# Fitting a nanobody to a LytR/AlgR response regulator

A surface that mixes greasy side chains with charges, amides and exposed backbone poses a double problem: a binder must cover the nonpolar parts without depriving the polar ones of partners. The target here, a LytR/AlgR family response regulator transcription factor from Sphingobacterium thalpophilum, presented such a surface to a nanobody (VHH). All the structures and outcomes below were computed, and none was tested experimentally.

Target sequence: MIRIGTPEAARPFSSARQAGYPGRIFLEKGGRLIKVNVPEITYLRADRDYTWIYTTDSSAYLSNHGIGVLSQRLDPDKFMRVHRSYMVNLEHVQELYRDVRRFYLLVSGEIEIGVGKQYVPMVRELIF

Starting nanobody: EVQLVESGGGLVQAGGSLRLSCVASGINYNFNAAAWYRQPPGNERDWVATIYLSLKVYADSVKGRFTVSRDNAKNTLYLQMNSLEPEDTATYYCWDANFLIWGQGTLVTVSS

In silico complex, binder last:
Amino acid sequence: MIRIGTPEAARPFSSARQAGYPGRIFLEKGGRLIKVNVPEITYLRADRDYTWIYTTDSSAYLSNHGIGVLSQRLDPDKFMRVHRSYMVNLEHVQELYRDVRRFYLLVSGEIEIGVGKQYVPMVRELIF
Amino acid sequence: EVQLVESGGGLVQAGGSLRLSCVASGINYNFNAAAWYRQPPGNERDWVATIYLSLKVYADSVKGRFTVSRDNAKNTLYLQMNSLEPEDTATYYCWDANFLIWGQGTLVTVSS
């Protein structure tokens, strides 16, 4: 029931931070609210009107918010939408592959995510 | 539900300038990842510019002439177009990366 990006129900205490993005949030799993450190989120995956949120310990949490809504509530310096169905935590992107026309990201050493066409201009700027 | 509405298009002489606006309706909206596209008559939609946070990236054909910007207090994305050429004639669309939505477009016609 409790969803990522539900500020009034799951919001951590307000810090003096300018951006207002929480460092810890509550996510529902198994009927319980689990406190999750936001930096440990590795990527998010859209599933129809829901979003799966994955963490470093290979846990997965289901949010009732769509990935577009969640993208507004996570720190955009850390979380980048790279595909219509995926948002990644840039701190957990280990490899960026490219071929002639496409980019792929390797996240947490396990999941390969293709970069959607409209997202390529911003992802290209990660390459020096 | 978020809707994007472009405005500011029109007829302009070559060498002139226009400023396009894209206003997002809805509460709690930020243009932190957005883009402008254009569709010349009889052609496919082409990428023009992307804004991601402070990062601004442009298609080669518009670099130095176009500038993308935003004002999140007004839920508005802008495209400043300078030194316009007839080849810039197109319907211009804004696109939001977070909600995967397009505006209805605003027509820009550049006469020689």

Residues are numbered sequentially along each chain, without an antibody numbering scheme. Each trial mutated the working design, meaning the best one so far, and was compared with it.

## Contacts across the binding loops

The first trial paired N30Y with W95L, and the nanobody was predicted to bind far more weakly. Its Asn30 in CDR1 had made a backbone hydrogen bond to target Gln72, while its Trp95 in CDR3 had rested against target Gln118 and Tyr119. The variant could not be placed reliably, and neither mutation could be blamed alone.

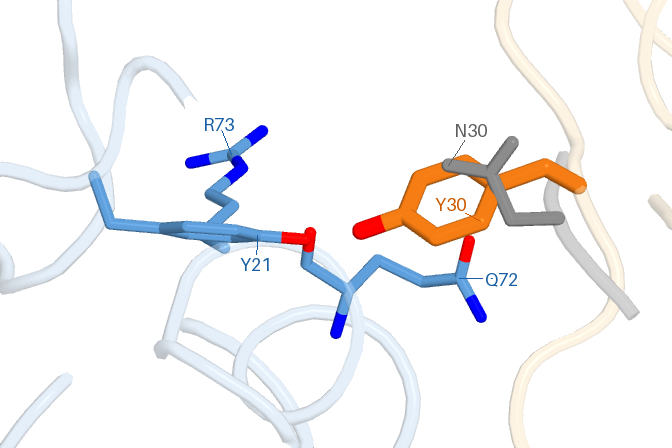
N30Y overlaid on the earlier pose, with the old side chain gray, the new one orange, and target Tyr21, Gln72 and Arg73 blue. Here and below, any dashes link polar atoms that lie close in one sampled model; the description keeps to bonds found in a majority of the models.

The V57W variant was modelled as a much weaker binder than the working design. Val57 in CDR2 had lain against target Glu125. No dependable pose emerged with tryptophan, so it remained an inference that the bulky ring did not fit there.

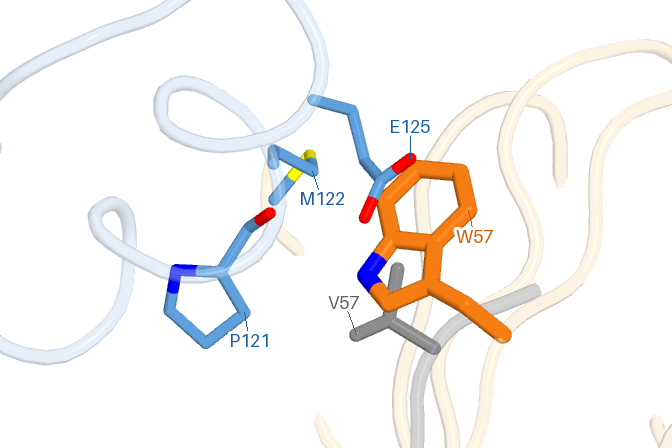
V57W beside target Pro121, Met122 and Glu125.

The computed outcome of Y52L with L53I was a large loss of binding. Binder Tyr52 had hydrogen-bonded to the backbone of target Pro76 and touched Met80 and Met122, while binder Leu53 had covered target Pro76 and Asp77. Leucine cannot supply tyrosine's hydrogen bond, but without a trustworthy pose or separate mutations the cause stayed open.

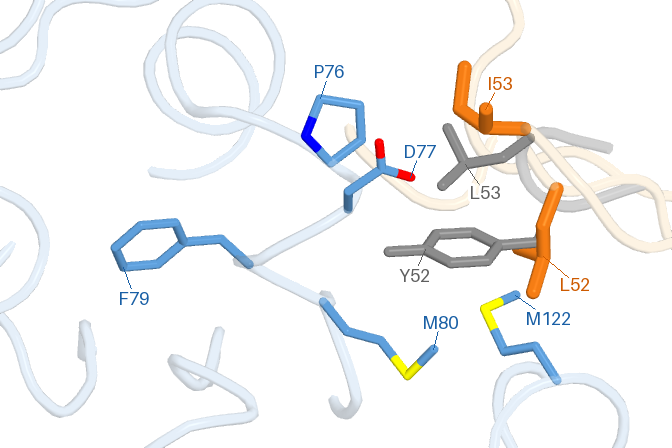
Y52L and L53I overlaid on the earlier pose, near target Pro76, Asp77, Met80 and Met122.

Y52M alone appeared highly detrimental to predicted binding. The variant had no well-defined placement, and this time the loss belonged to binder position 52. Methionine is hydrophobic but has neither a ring nor a hydroxyl, suggesting that greasiness alone could not replace tyrosine's shape and its bond to target Pro76.

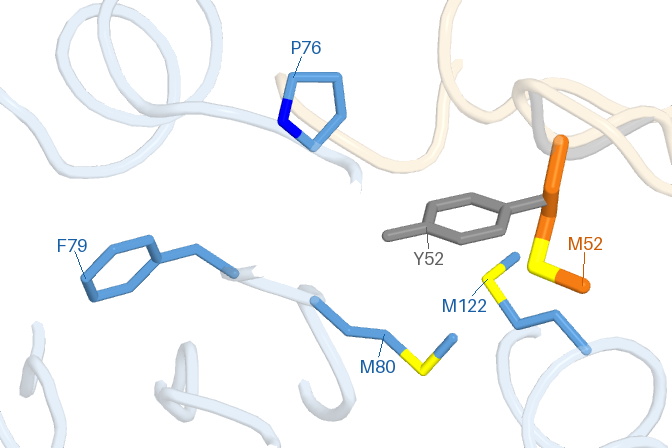
Y52M overlaid on the earlier pose, near target Pro76, Phe79, Met80 and Met122.

After Y52V and W95Q, the nanobody was expected to hold the target far more loosely than the working design did. Its pose was again uncertain. Removing the rings that had met target Met80, Met122 and Tyr119 plausibly cost much of the packing. The starting sequence remained the working design.

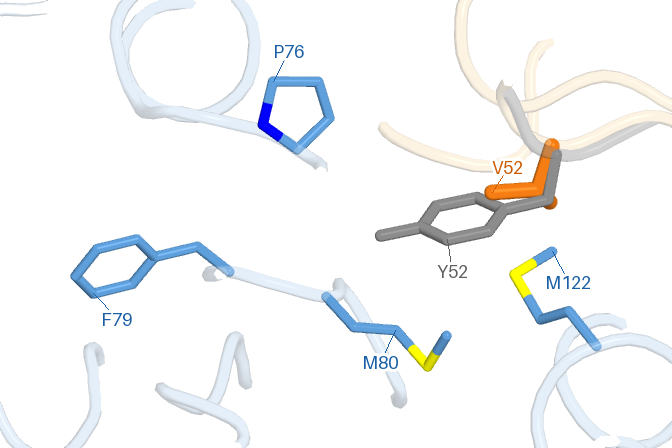
Y52V overlaid on the earlier pose, near target Pro76, Phe79, Met80 and Met122.

## Around target Gln72, Pro76 and Glu125

Placed in the working design, Y29F seemed favorable to predicted binding. Either ring only grazed target Gln72. Elsewhere, binder Asn98 lost its hydrogen bond to target Ser71, and binder Leu100 drew away from target Arg81 and Tyr119, so the contacts did not explain the gain. Y29F was carried forward.

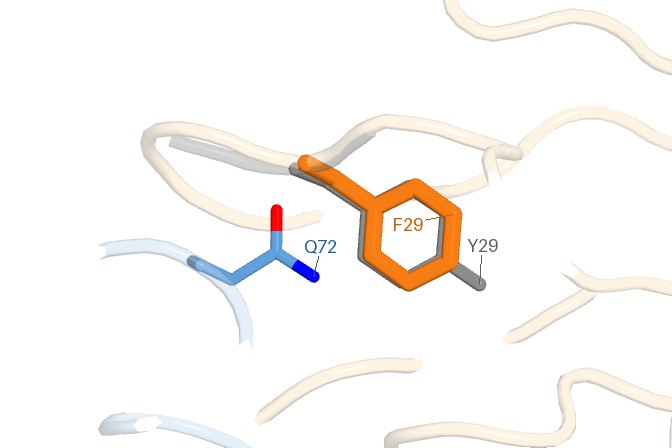
Y29F beside target Gln72.

Following F29Y and N98Q, the nanobody was predicted to bind more weakly. Binder Gln98 kept asparagine's contact with target Ser71 and its backbone bond to Arg81, and added a hydrogen bond to target Gln72. Because F29Y undid the previous gain, the reversion could account for the loss, and the extra bond was evidently not enough to offset it.

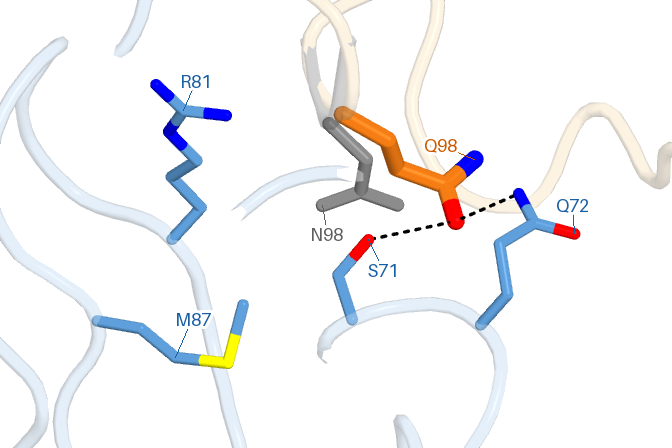
N98Q among target Ser71, Gln72, Arg81 and Met87.

Against the working design, the variant with N32D and Y52H was computed to bind much more weakly. Binder Asn32 and Tyr52 had both engaged target Pro76, and their replacements yielded no reliable pose. Histidine may have been too short to reach the backbone, or aspartate's charge unwelcome near target Asp77.

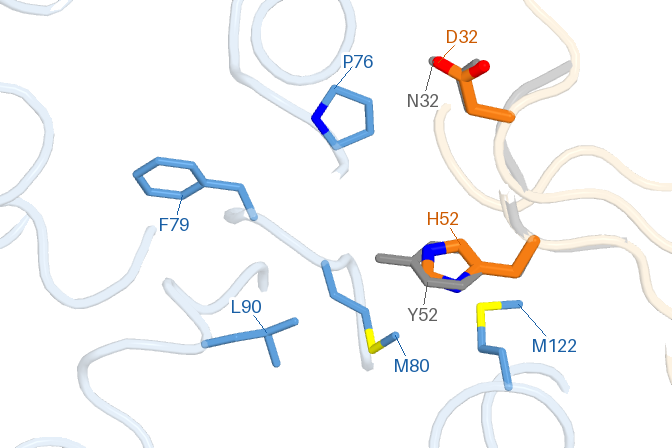
Y52H and N32D overlaid on the earlier pose, near target Pro76, Phe79, Met80 and Met122.

The result of N28G with L55I was a loss of predicted binding. Binder position 28 still only brushed target Gln72, and binder Ile55 met target Glu125 as leucine had. Hydrogen bonds even appeared elsewhere, to target Gln72 and Ser71, leaving the decline unexplained by the contacts.

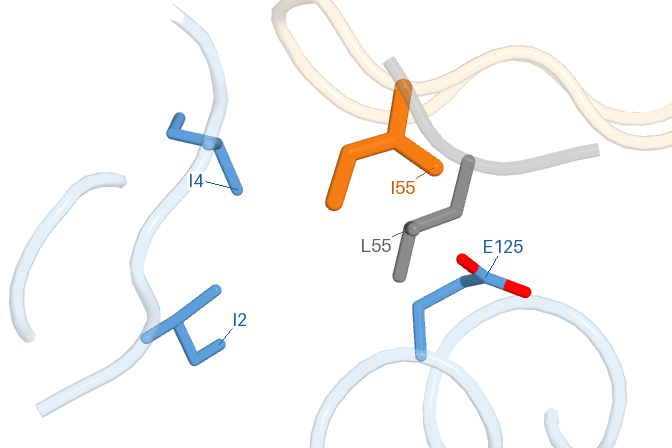
L55I near target Ile2, Ile4 and Glu125.

N30K by itself appeared detrimental to modelled binding. Binder Asn30 had been in marginal contact with target Gln72, whereas lysine found no lasting partner. Neighboring Phe31 and Asn32 on the binder gained contacts with target Pro76 and Gln72, respectively, so the reason for the loss was unclear.

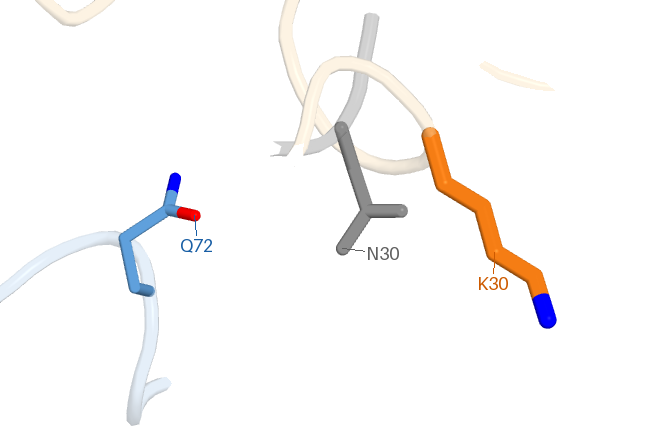
N30K near target Gln72.

## The target helices at Gly68 and Met122

After N28Q and F99Q, the nanobody's predicted grip was looser than that of the working design. Binder Gln28 made no consistent contact. Binder Phe99 had spread across target Gly68, Val69 and Gln72, but glutamine reached only Gly68, hydrogen-bonding to its backbone. Glycine leaves a flat spot on a helix, which a ring may cover better than an amide.

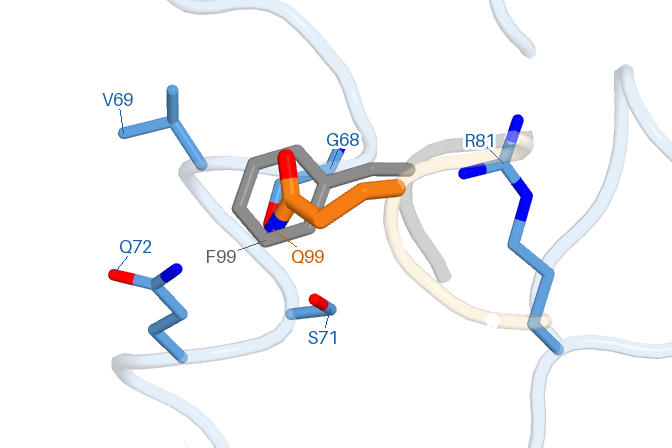
F99Q against target Gly68, Val69, Ser71 and Gln72.

Introducing V57R with F99L seemed strongly unfavorable to computed binding. Arginine might have been expected to pair with target Glu125, where valine had rested, but no credible pose supported that idea. The ring over target Gly68 was removed at the same time, so the effects could not be separated. The working design still carried only Y29F.

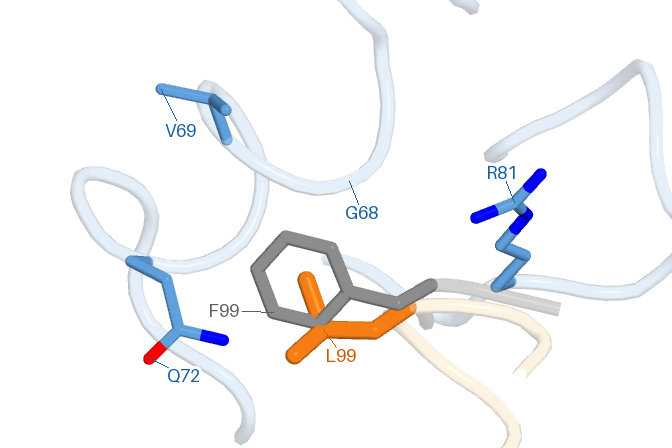
F99L near target Gly68, Val69, Gln72 and Arg81.

Following N30K and T50I, the nanobody was predicted to bind far more strongly. Binder Thr50 had touched target Met122, while isoleucine reached target Pro121, Met122 and Leu126, replacing a hydroxyl with hydrocarbon against a nonpolar patch. The pose shifted: binder Tyr37 gained a hydrogen bond to the backbone of target Gln118, and binder Tyr52 and Leu55 left target Met122 and Glu125, respectively.

Binder Lys30 still lacked a steady partner. Since N30K alone had hurt the same working design, the gain pointed to T50I. Both mutations were carried forward.

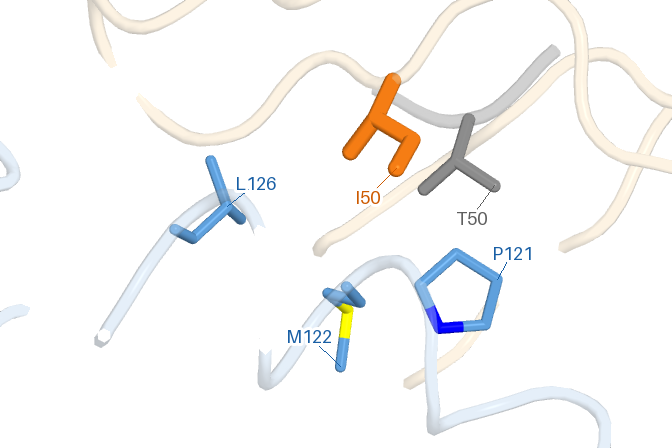
T50I against target Pro121, Met122 and Leu126.

## CDR3 and the surrounding target surface

The variant with W95F and L100N was modelled as a tighter binder than the working design. Binder Phe95 kept tryptophan's contacts with target Gln118 and Tyr119 and also reached Met122. Binder Asn100 stayed against target Arg84 and hydrogen-bonded to Gln118 and Tyr119, where leucine had merely packed. Either the smaller ring or the better polar match could have helped, despite some packing lost elsewhere. Both mutations were kept.

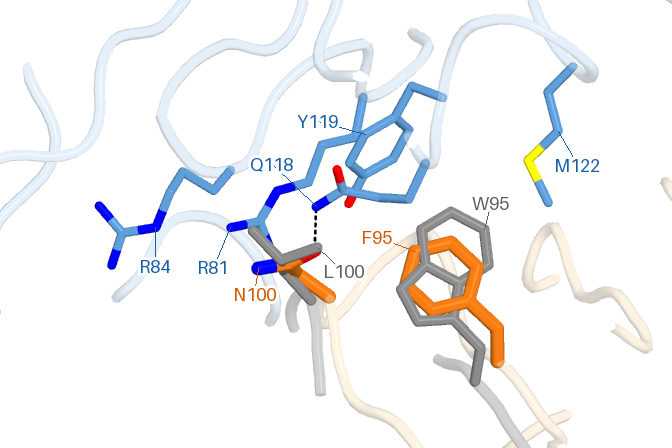
L100N and W95F among target Arg84, Gln118, Tyr119 and Met122.

The predicted outcome of F95W with N98Y was a large loss of binding. Binder Trp95 gave up target Met122. Binder Tyr98 gained packing against target Pro76, Met80, Arg81 and Met87, and traded the hydrogen bond to Ser71 for one to the Phe79 backbone. However, binder Asn32 and Asn100 lost their bonds to target Gln72 and Tyr119. The larger side chains may have made their own contacts at the expense of the overall fit.

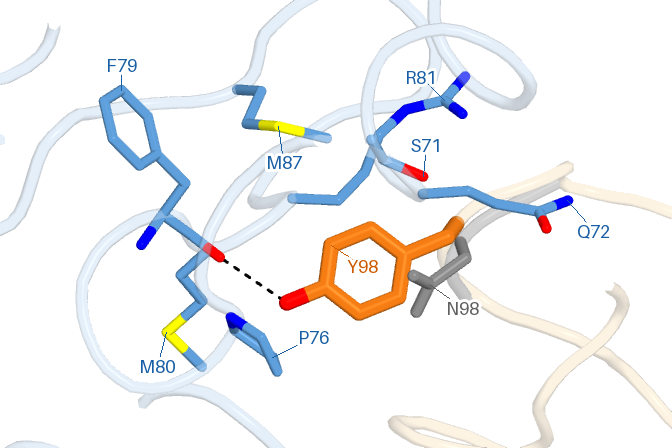
N98Y among target Ser71, Pro76, Phe79, Met80, Arg81 and Met87.

I50T with F99L appeared detrimental to predicted binding. Binder Thr50 left target Pro121 and scarcely reached Met122, which also lost contact with binder Ala33 and Phe95. Binder Leu99 retained target Gly68 but not Val69 or Gln72. Thinner packing at either site could explain the decline, and neither mutation was kept.

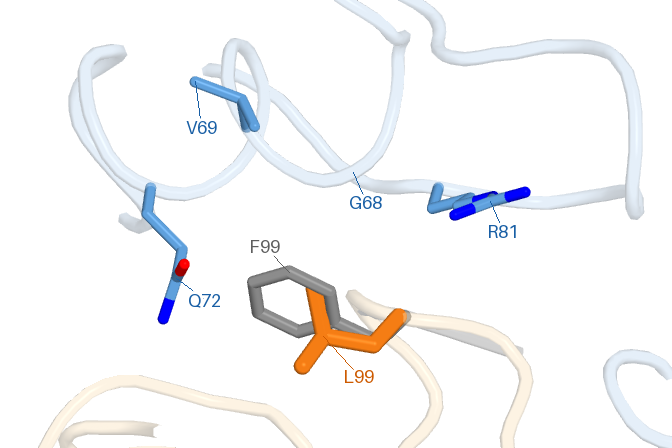
F99L beside target Gly68, Val69, Gln72 and Arg81.

## The interface as a whole

The best design came from the trial of W95F and L100N and also carried Y29F, N30K and T50I. It was predicted to bind far more strongly than the starting nanobody, with a confidently modelled interface.

Final nanobody: EVQLVESGGGLVQAGGSLRLSCVASGINFKFNAAAWYRQPPGNERDWVAIIYLSLKVYADSVKGRFTVSRDNAKNTLYLQMNSLEPEDTATYYCFDANFNIWGQGTLVTVSS

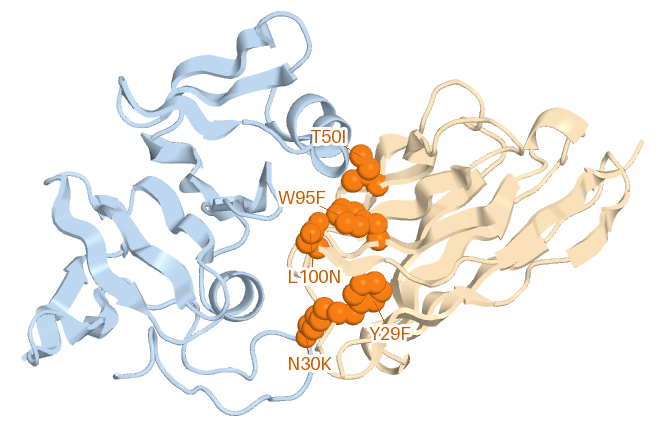
The final complex, with the target pale blue, the binder pale orange, and side chains that differ from the start as orange spheres.

The predictions favored hydrophobic cover for target Pro121 and Met122, most clearly from isoleucine at binder position 50. They also favored tyrosine at binder position 52, combining a ring with a hydrogen bond to the target backbone at Pro76. In CDR3, where the evidence came from paired mutations, the preferred set was Phe95 against target Tyr119 and Met122, a compact Asn98 beside target Ser71, Phe99 over the target helix at Gly68, and Asn100 bonding to target Gln118 and Tyr119. Phenylalanine was preferred at binder position 29, for no evident structural reason.

On the binder, the predictions argued against replacing Tyr52, putting large side chains at position 57 and, less certainly, removing the rings at 95 and 99 or enlarging Asn98. Added hydrogen bonds alone were a poor guide, and the favored design combined them with close packing on the target's helices.